# Substitutions in a nanobody against the HicB antitoxin

The target is a bacterial HicB family antitoxin from a type II toxin-antitoxin system: MKQPVQTSLKEGVNFIKLNRLPNKKLLSPLDAIVEPDDDGYIARTTDLPLYSFGDDIVEAVDSLKHEIESLYNDLMENDEFTEDWLRIKSFLKERITDFP

The starting binder is a nanobody: QVQLVESGGGLVRTGGSLRLSCAASGSIPRFARVKWYRQAPGLQREWIATISPGSPPLYASSVEGRFTGSRENEETVYLYLNNLEPEDTAVYYCEVFIPRTGQNYWGQGTQVTVSS

A model of the two together, with the target as the first chain:
């Protein structure tokens, strides 16, 4: 039986959900893709313009989580950004909050 | 251990330009995140730019359109300061975060002074 859920799967590409962040509360999962790179793995978000690298999948994913938190912190500085960045800010505000 | 040195600061007139550099004593890994900050006397340190290999550059609104950050190679990151104003007078710092190790590094800063 074919796997109808996976429409573009290639060898070594893994679709994952990020359910937790290291220092902030994640209110709903974020989608990510992990794929091999010559020296290790690249992890990237599907709904944000972020990716990172690690020697193994765990490291690449952990690094991506830090990049997500960094972007959150930067965009929460104020509201004086371009429209494209404000849409990303809104996306993050709906899904991430600081631990109360 | 990585040591960071900012340079390229100096005295410039309003409307002038400077190129700041952040140089590492060793290699800056290609996936390291670089941020630029500035601090004027008596004020809190202000974030102004984030340069990450995994995203477009992000700038604070106070510098958007005037400042451009780039990563030129594994040892050096630049911040181009254009159309400078007296309010840009500050000590400028770079921060390097290395995701692999979780380590942060800061430089000692470089002074930018903008005169009328």
């Amino acid at each position: 039986m074919k796997q109808p859920v996976q429409t573009s799967l290639k060898e070594g590409v893994n679709f994952i959900k990020l359910n937790r962040l290291p220092n902030k509360k994640l209110l709903s999962p974020l989608d990510a893709i992990v794929e091999p790179d010559d020296d290790g793995y690249i992890a990237r978000t599907t709904d944000l313009p972020l990716y990172s690298f690690g020697d193994d999948i765990v490291e690449a994913v952990d690094s991506l989580k830090h990049e997500i938190e960094s972007l959150y912190n930067d965009l929460m500085e104020n509201d004086e950004f371009t429209e494209d960045w404000l849409r990303i800010k809104s996306f993050l505000k709906e899904r991430i909050t600081d631990f109360p | 251990q990585v040591q960071l040195v900012e340079s390229g600061g100096g005295l410039v007139r309003t409307g002038g330009s400077l190129r700041l550099s952040c140089a590492a004593s060793g290699s800056i890994p290609r996936f390291a995140r670089v941020k630029w900050y500035r601090q004027a006397p008596g004020l809190q340190r202000e974030w102004i730019a984030t340069i990450s290999p995994g995203s477009p550059p992000l700038y604070a609104s106070s510098v958007e359109g005037r400042f451009t950050g780039s990563r030129e190679n594994e040892e050096t990151v630049y911040l181009y300061l254009n159309n400078l104003e007296p309010e840009d007078t500050a000590v400028y710092y770079c921060e390097v975060f290395i995701p692999r190790t979780g380590q942060n590094y800061w430089g000692q800063g470089t002074q930018v002074t903008v005169s009328s």

Residues are numbered sequentially along each chain, not by an antibody scheme. Every structure and outcome here is computed, and none is measured.

The site includes a target strand running from Tyr51 to Gly54 and a helical face bearing His66, Glu67, Ser70 and Asp74. Acidic Asp55 and Glu59 lie toward one end, and hydrophobic Leu75, Phe81 and Trp85 toward the other. Each trial changes the baseline, meaning the best binder so far.

## Trial 1: Gly32, Arg57 and Tyr97

Glycine replaces Ala32 in CDR1, arginine replaces Pro57 in CDR2, and tyrosine replaces Phe97 in CDR3. Ala32 has no steady contact, Pro57 grazes target Trp85, and Phe97 rests against target His66.

Should these substitutions be adopted, the target is predicted to be held more tightly, so they enter the baseline. Tyr97 reaches target Ser63 as well as His66, Gly32 brushes target Phe53 and Glu67, and Arg57 finds no steady partner. The binder's Arg33 gains a backbone hydrogen bond to target Glu67, while its Arg30 loses a salt bridge to target Asp37. Tyrosine's wider contact may help, but the three effects cannot be separated.

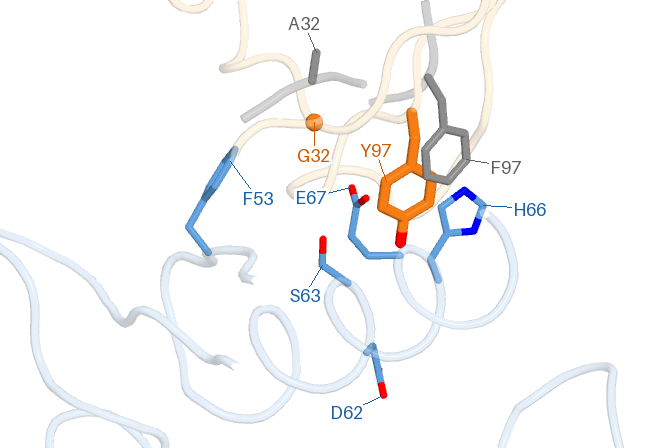
Tyr97 and Gly32 near target Phe53, Ser63, His66 and Glu67, with old side chains gray, new ones orange and target residues blue. These views use one predicted model apiece and draw its polar contacts as dashes; the text follows the consensus of the predictions, so the two can differ.

## Trial 2: Lys30, Asn35 and Glu53

Lysine goes in place of Arg30 and asparagine in place of Lys35, both in CDR1, with glutamate in place of CDR2's Pro53. On the target, Arg30 leans on Phe53, Lys35 bonds to Ser70 and Asp74, and Pro53 meets Tyr51 and Phe53.

This variant should bind far less tightly than the baseline, and no reliable pose emerges. Neutral asparagine cannot keep the salt bridge to target Asp74, and glutamate brings charge to an aromatic patch near target Glu67. Either could contribute.

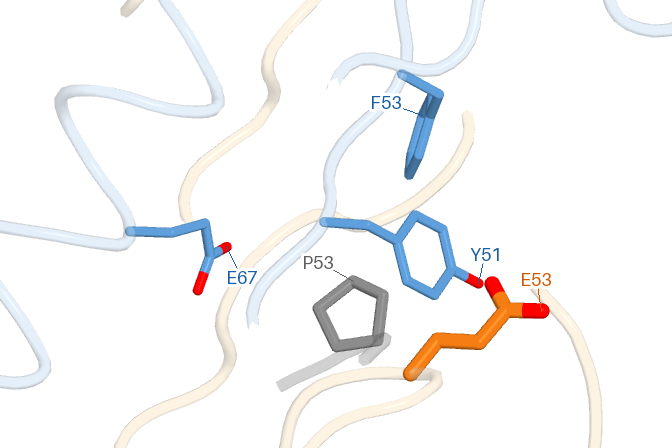
Glutamate in place of Pro53, overlaid on the earlier pose beside target Tyr51, Phe53 and Glu67.

## Trial 3: Phe53 and Asp55

In CDR2, phenylalanine replaces Pro53, which lies against target Tyr51 and Phe53. Aspartate replaces Ser55, which skims target Pro49 and Leu50.

With this pair, predicted affinity falls sharply and the binder cannot be placed with confidence. The loop, as it stands, may not accommodate the added bulk and charge together.

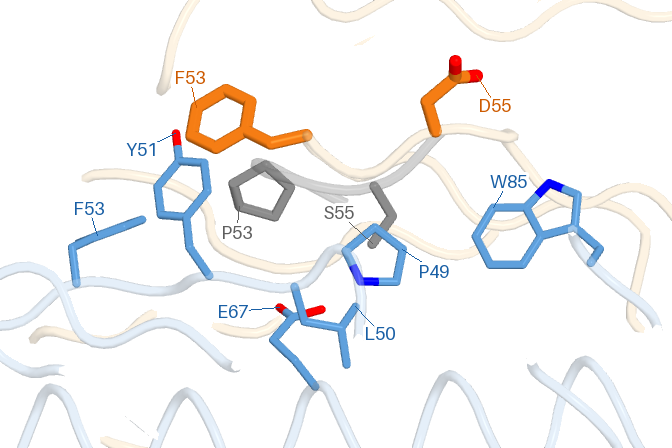
Phenylalanine at 53 and aspartate at 55, overlaid on the earlier pose near target Pro49, Tyr51, Phe53 and Glu67.

## Trial 4: Ser100

Serine goes in place of CDR3's Arg100, which forms a salt bridge with target Asp55.

Relative to the baseline, this weakens the computed association and leaves the pose uncertain. This version of the binder probably relies on the charge pair.

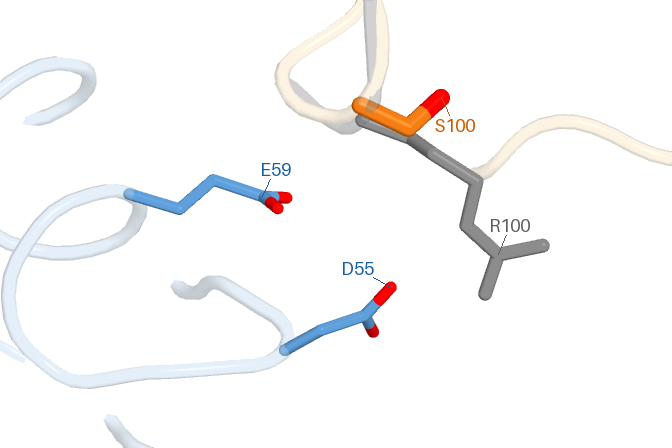
Serine in place of Arg100, with target Asp55 and Glu59.

## Trial 5: Asn30 and Arg54

Asparagine replaces Arg30, which rests on target Phe53. Arginine replaces CDR2's Gly54, which lightly touches target Pro49 and Tyr51.

After these substitutions, the binder is expected to hold on far more loosely, with no dependable pose. Arginine may crowd the target strand, though the loss of Arg30 could also matter.

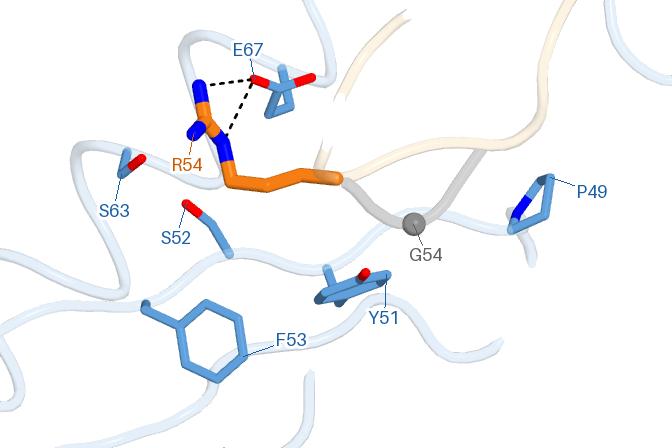
Arginine in place of Gly54, near target Pro49, Tyr51, Ser52 and Phe53.

## Trial 6: Ser97

Serine goes in place of Tyr97, whose ring lies against target Ser63 and His66.

Our model suggests that this greatly hinders recognition, and it settles on no clear pose. Serine keeps a hydroxyl but is presumably too short to cover the helix as a ring does.

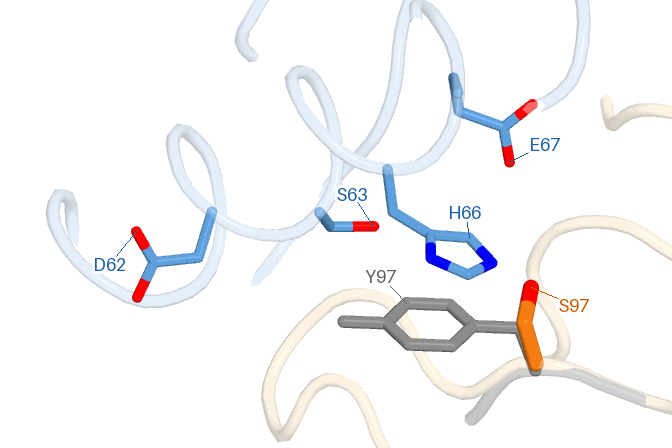
Serine in place of Tyr97, overlaid on the earlier pose beside target Ser63 and His66.

## Trial 7: Ala56

Alanine replaces CDR2's Pro56, which sits against target Trp85.

Should alanine be adopted, the target is predicted to be held much more tightly, and this becomes the baseline. Ala56 keeps that contact and adds target Pro49. The binder's Trp47 now meets target Phe81, and its Pro53 meets target Glu67. Removing proline's backbone constraint may let the loop settle more closely.

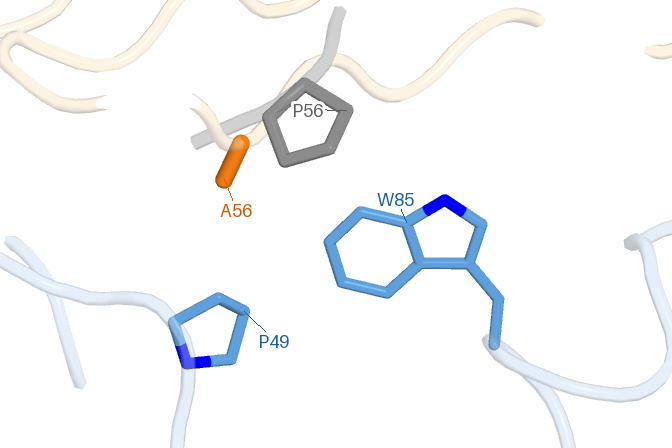
Alanine in place of Pro56, with target Pro49 and Trp85.

## Trial 8: Tyr33 and Phe53

Tyrosine replaces CDR1's Arg33, which lies against target Glu67 and makes a backbone hydrogen bond to it. Phenylalanine replaces Pro53, which touches target Tyr51, Phe53 and Glu67.

This variant should bind more tightly than the baseline, and both substitutions carry forward. Tyr33 keeps the hydrogen bond and spreads across target His66, Glu67 and Ser70. The binder's Phe53 covers target Ile42, Tyr51, Ser52 and Phe53, with its own backbone hydrogen bond to Glu67. Both rings plausibly bury more surface. Phenylalanine's different showing in trial 3 suggests that its neighbors matter.

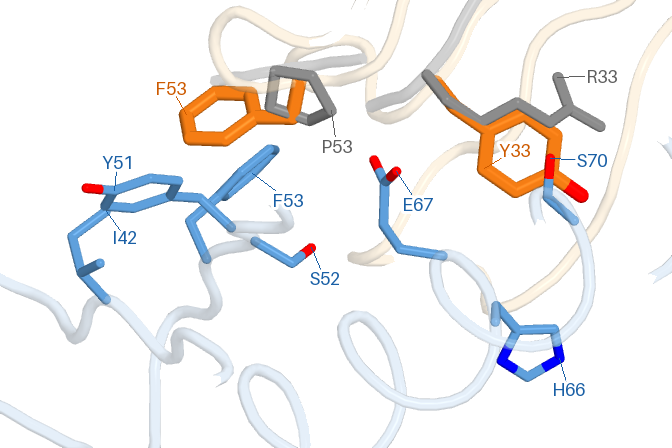
Tyrosine at 33 and phenylalanine at 53, with target Ile42, Tyr51, Phe53, His66, Glu67 and Ser70.

## Trial 9: Ser100

Serine again goes in place of Arg100, still paired with target Asp55.

With serine, predicted affinity stays about where it was, and the baseline keeps arginine. Ser100 only grazes target Glu59. The contacts gained since trial 4 may make the salt bridge dispensable.

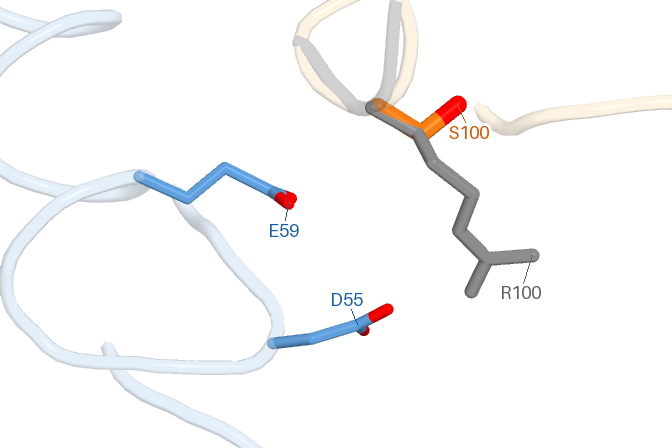
Serine in place of Arg100, beside target Asp55 and Glu59.

## Trial 10: Tyr50 and His97

Tyrosine replaces CDR2's Thr50, which hydrogen-bonds to target Asp74. Histidine replaces Tyr97, which covers target Ser63 and His66 and now hydrogen-bonds to the latter.

Relative to the baseline, the pair weakens the modelled association. Tyr50 touches target Leu50, Ser70, Leu71 and Asp74, but its hydrogen bond goes to Glu67. His97 keeps only packing against target His66, and Tyr33 loses its backbone hydrogen bond. The extra bulk apparently fails to repay what is lost.

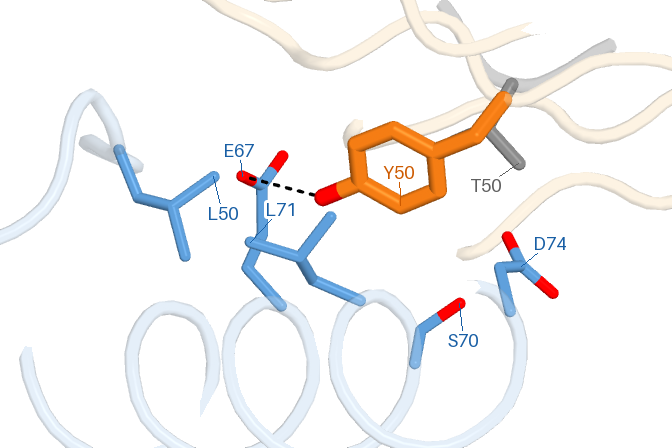
Tyrosine in place of Thr50, with target Leu50, Glu67, Ser70, Leu71 and Asp74.

## Trial 11: Arg33 and Gln58

Arginine returns in place of Tyr33, which spans target His66, Glu67 and Ser70. Glutamine replaces CDR2's Leu58, which nestles among target Asp74, Leu75, Phe81 and Trp85.

After this change, the binder is predicted to hold on far more loosely, and no trustworthy pose is found. Earlier baselines tolerate Arg33, so suspicion falls on the polar amide in a largely hydrophobic pocket, though the pairing prevents certainty.

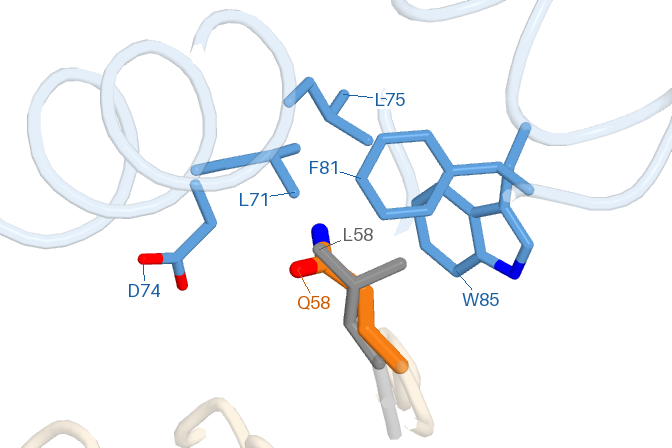
Glutamine in place of Leu58, among target Leu71, Asp74, Leu75, Phe81 and Trp85.

## Trial 12: Thr33 and Lys58

Threonine replaces Tyr33 on the target helix, and lysine replaces Leu58 in the same pocket.

Our model suggests that this severely hinders recognition, leaving the pose unresolved. Threonine offers less surface, and burying lysine is probably costly even with target Asp74 nearby.

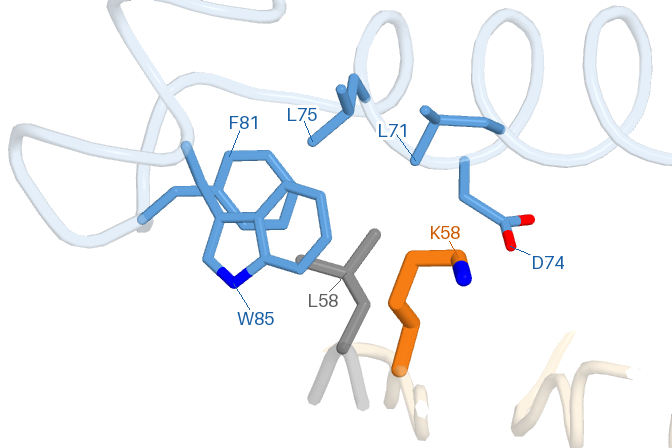
Lysine in place of Leu58, among target Leu71, Asp74, Leu75, Phe81 and Trp85.

## Trial 13: Ser28 and Asp55

Serine replaces Ile28 in CDR1, and aspartate replaces Ser55 in CDR2. Neither old residue has a steady target contact.

Should both be adopted, the target is expected to be held more tightly, so they join the baseline. Ser28 stays free of the target, and the binder's Asp55 just brushes target Tyr51. These contacts do not explain the gain. Both CDR2 substitutions from trial 3 are now present, perhaps accommodated by Ala56 or Tyr33.

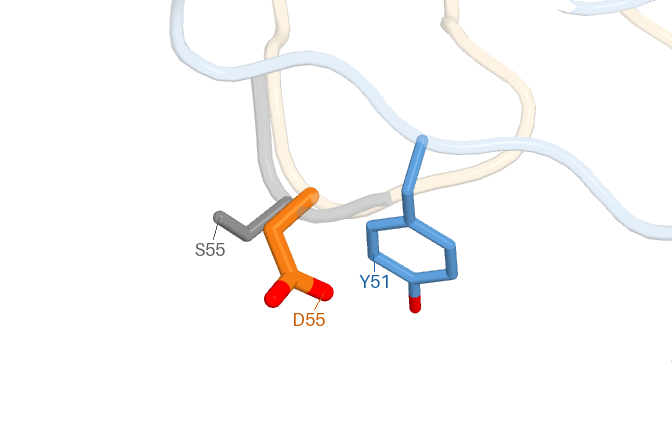
Aspartate in place of Ser55, beside target Tyr51.

## Trial 14: Phe33 and Tyr57

Phenylalanine replaces Tyr33, which covers target His66, Glu67 and Ser70. Tyrosine replaces Arg57, which grazes target Trp85.

This variant should bind much less tightly than the baseline. Yet both new residues keep the old contacts, including the backbone hydrogen bond to target Glu67. The missing hydroxyl or lost charge might matter, but the contacts give no explanation.

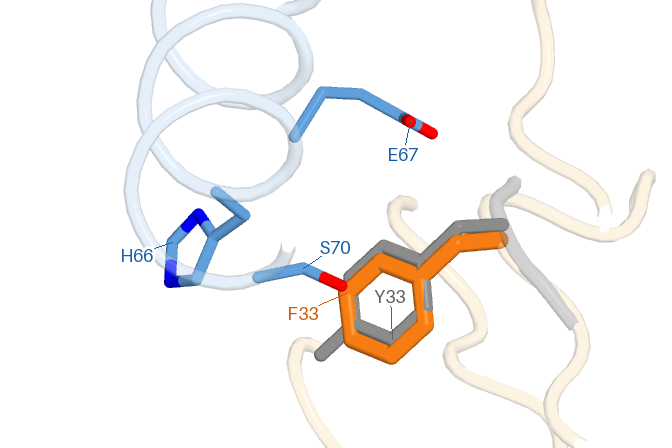
Phenylalanine in place of Tyr33, with target His66, Glu67 and Ser70.

## Trial 15: Ile53

Isoleucine replaces the binder's Phe53, which lies along target Tyr51, Ser52 and Phe53 and makes a backbone hydrogen bond to Glu67.

With isoleucine, computed affinity falls. Ile53 touches the same residues but loses the hydrogen bond. A flat ring probably fits this aromatic patch better than a branched chain.

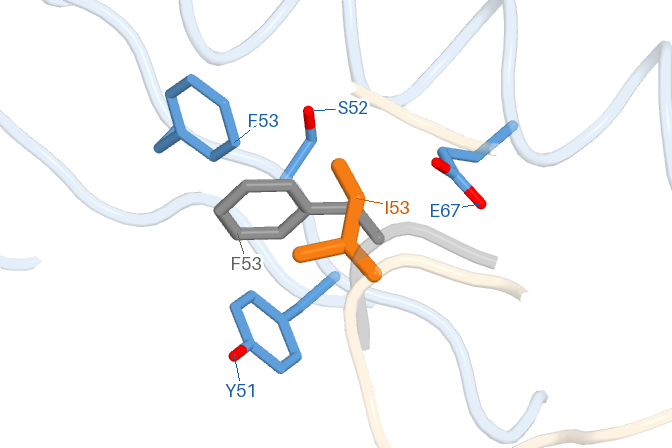
Isoleucine in place of the binder's Phe53, with target Tyr51, Ser52, Phe53 and Glu67.

## Trial 16: Lys33 and Val55

Lysine replaces Tyr33 over target His66, Glu67 and Ser70. Valine replaces the binder's Asp55, which skims target Tyr51.

Relative to the baseline, the pair greatly weakens the predicted association. Lys33 hydrogen-bonds to target Ser70 but gives up His66 and the backbone bond to Glu67, while Val55 has no steady partner. The binder's Phe53 and Tyr97 lose hydrogen bonds too, suggesting that Tyr33 may help seat its neighbors.

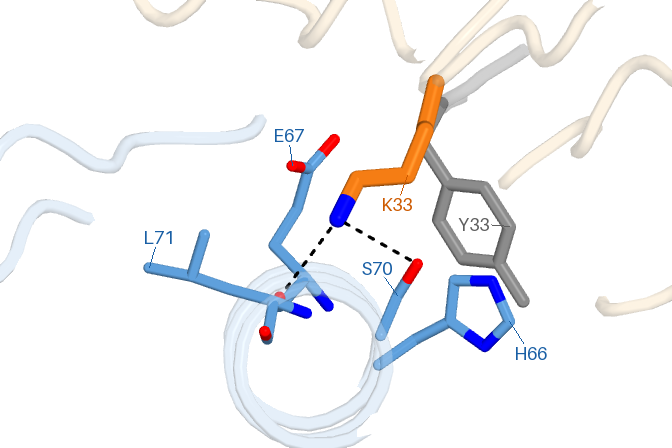
Lysine in place of Tyr33, with target His66, Glu67, Ser70 and Leu71.

## Trial 17: Ser55 and Ala59

In CDR2, serine returns in place of Asp55 and alanine replaces Tyr59. The old residues lightly touch target Tyr51 and Phe81, respectively.

After these substitutions, the binder is predicted to hold on more loosely, and its pose shifts. Ser55 has no steady contact, Ala59 bonds backbone to backbone with target Thr82, and framework Tyr37 reaches target Asp74. However, the binder's Thr50 and Phe53 lose hydrogen bonds, and Ala56 leaves target Trp85. The new arrangement seems a poor trade.

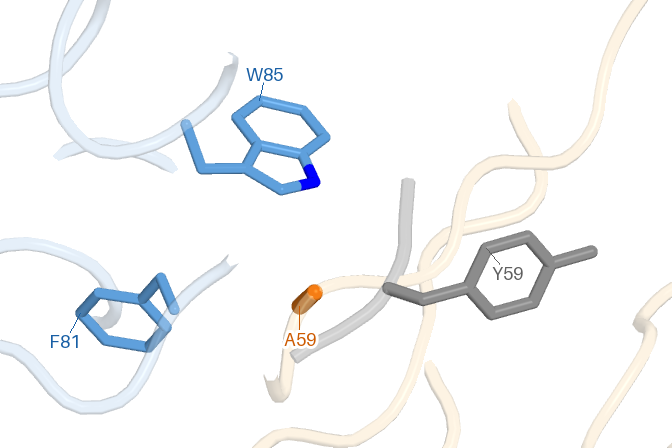
Alanine in place of Tyr59 near target Phe81 and Trp85, with the old binder overlaid on the new pose.

## Trial 18: Asp54

Aspartate goes in place of Gly54, which makes glancing contact with target Tyr51.

Our model suggests that this strongly hinders recognition. Asp54 presses on target Tyr51 and framework Trp47 gains target Glu77, but Ala56 loses target Trp85. Together with trial 5, this suggests that the loop needs glycine's small size or backbone freedom.

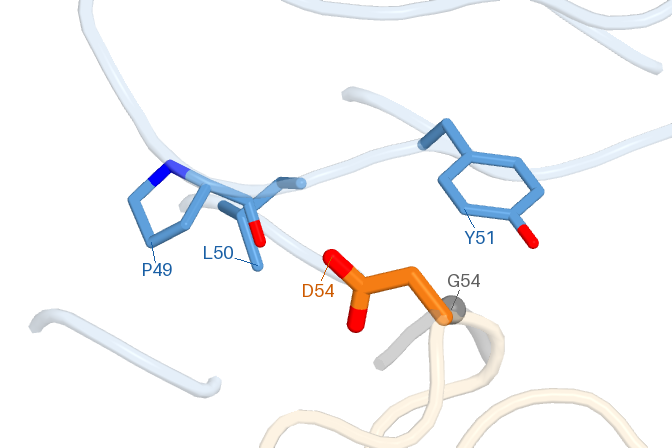
Aspartate in place of Gly54, with target Pro49, Leu50 and Tyr51.

## The resulting design

The best design comes from trial 13: QVQLVESGGGLVRTGGSLRLSCAASGSSPRFGYVKWYRQAPGLQREWIATISFGDARLYASSVEGRFTGSRENEETVYLYLNNLEPEDTAVYYCEVYIPRTGQNYWGQGTQVTVSS

It carries Ser28, Gly32, Tyr33, Phe53, Asp55, Ala56, Arg57 and Tyr97. It has a confidently modelled interface and is predicted to bind far more tightly than the starting nanobody.

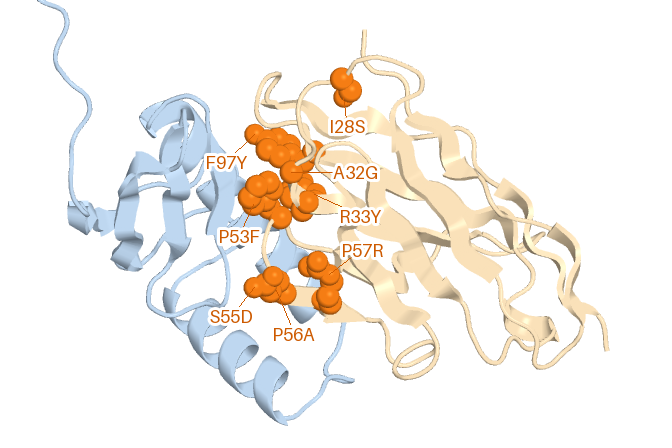
The whole complex, with the target pale blue, the binder pale orange and side chains that differ from the start as orange spheres.

## What this target wants

The predictions favor aromatic cover of the target's helix and strand: tyrosines at binder positions 33 and 97 around target His66, and phenylalanine at 53 against target Tyr51 and Phe53. In CDR2, they favor glycine at 54, alanine at 56 beside target Trp85, and leucine at 58 in the pocket of target Leu75, Phe81 and Trp85.

Polar contacts complete the modelled interface. The binder's Lys35 and Thr50 engage target Asp74, and its Ser61 bonds to target Glu80. Its Arg30 and Arg100 pair with target Asp55 and Glu59, although Arg100 appears dispensable once the other contacts improve.

The predictions argue against a small residue at 97, a branched one at 53, a charged one at 54, or a return to proline at 56. Less certainly, because these changes come in pairs, they also disfavor polar residues at 58, bulk at 50 and replacing Tyr33.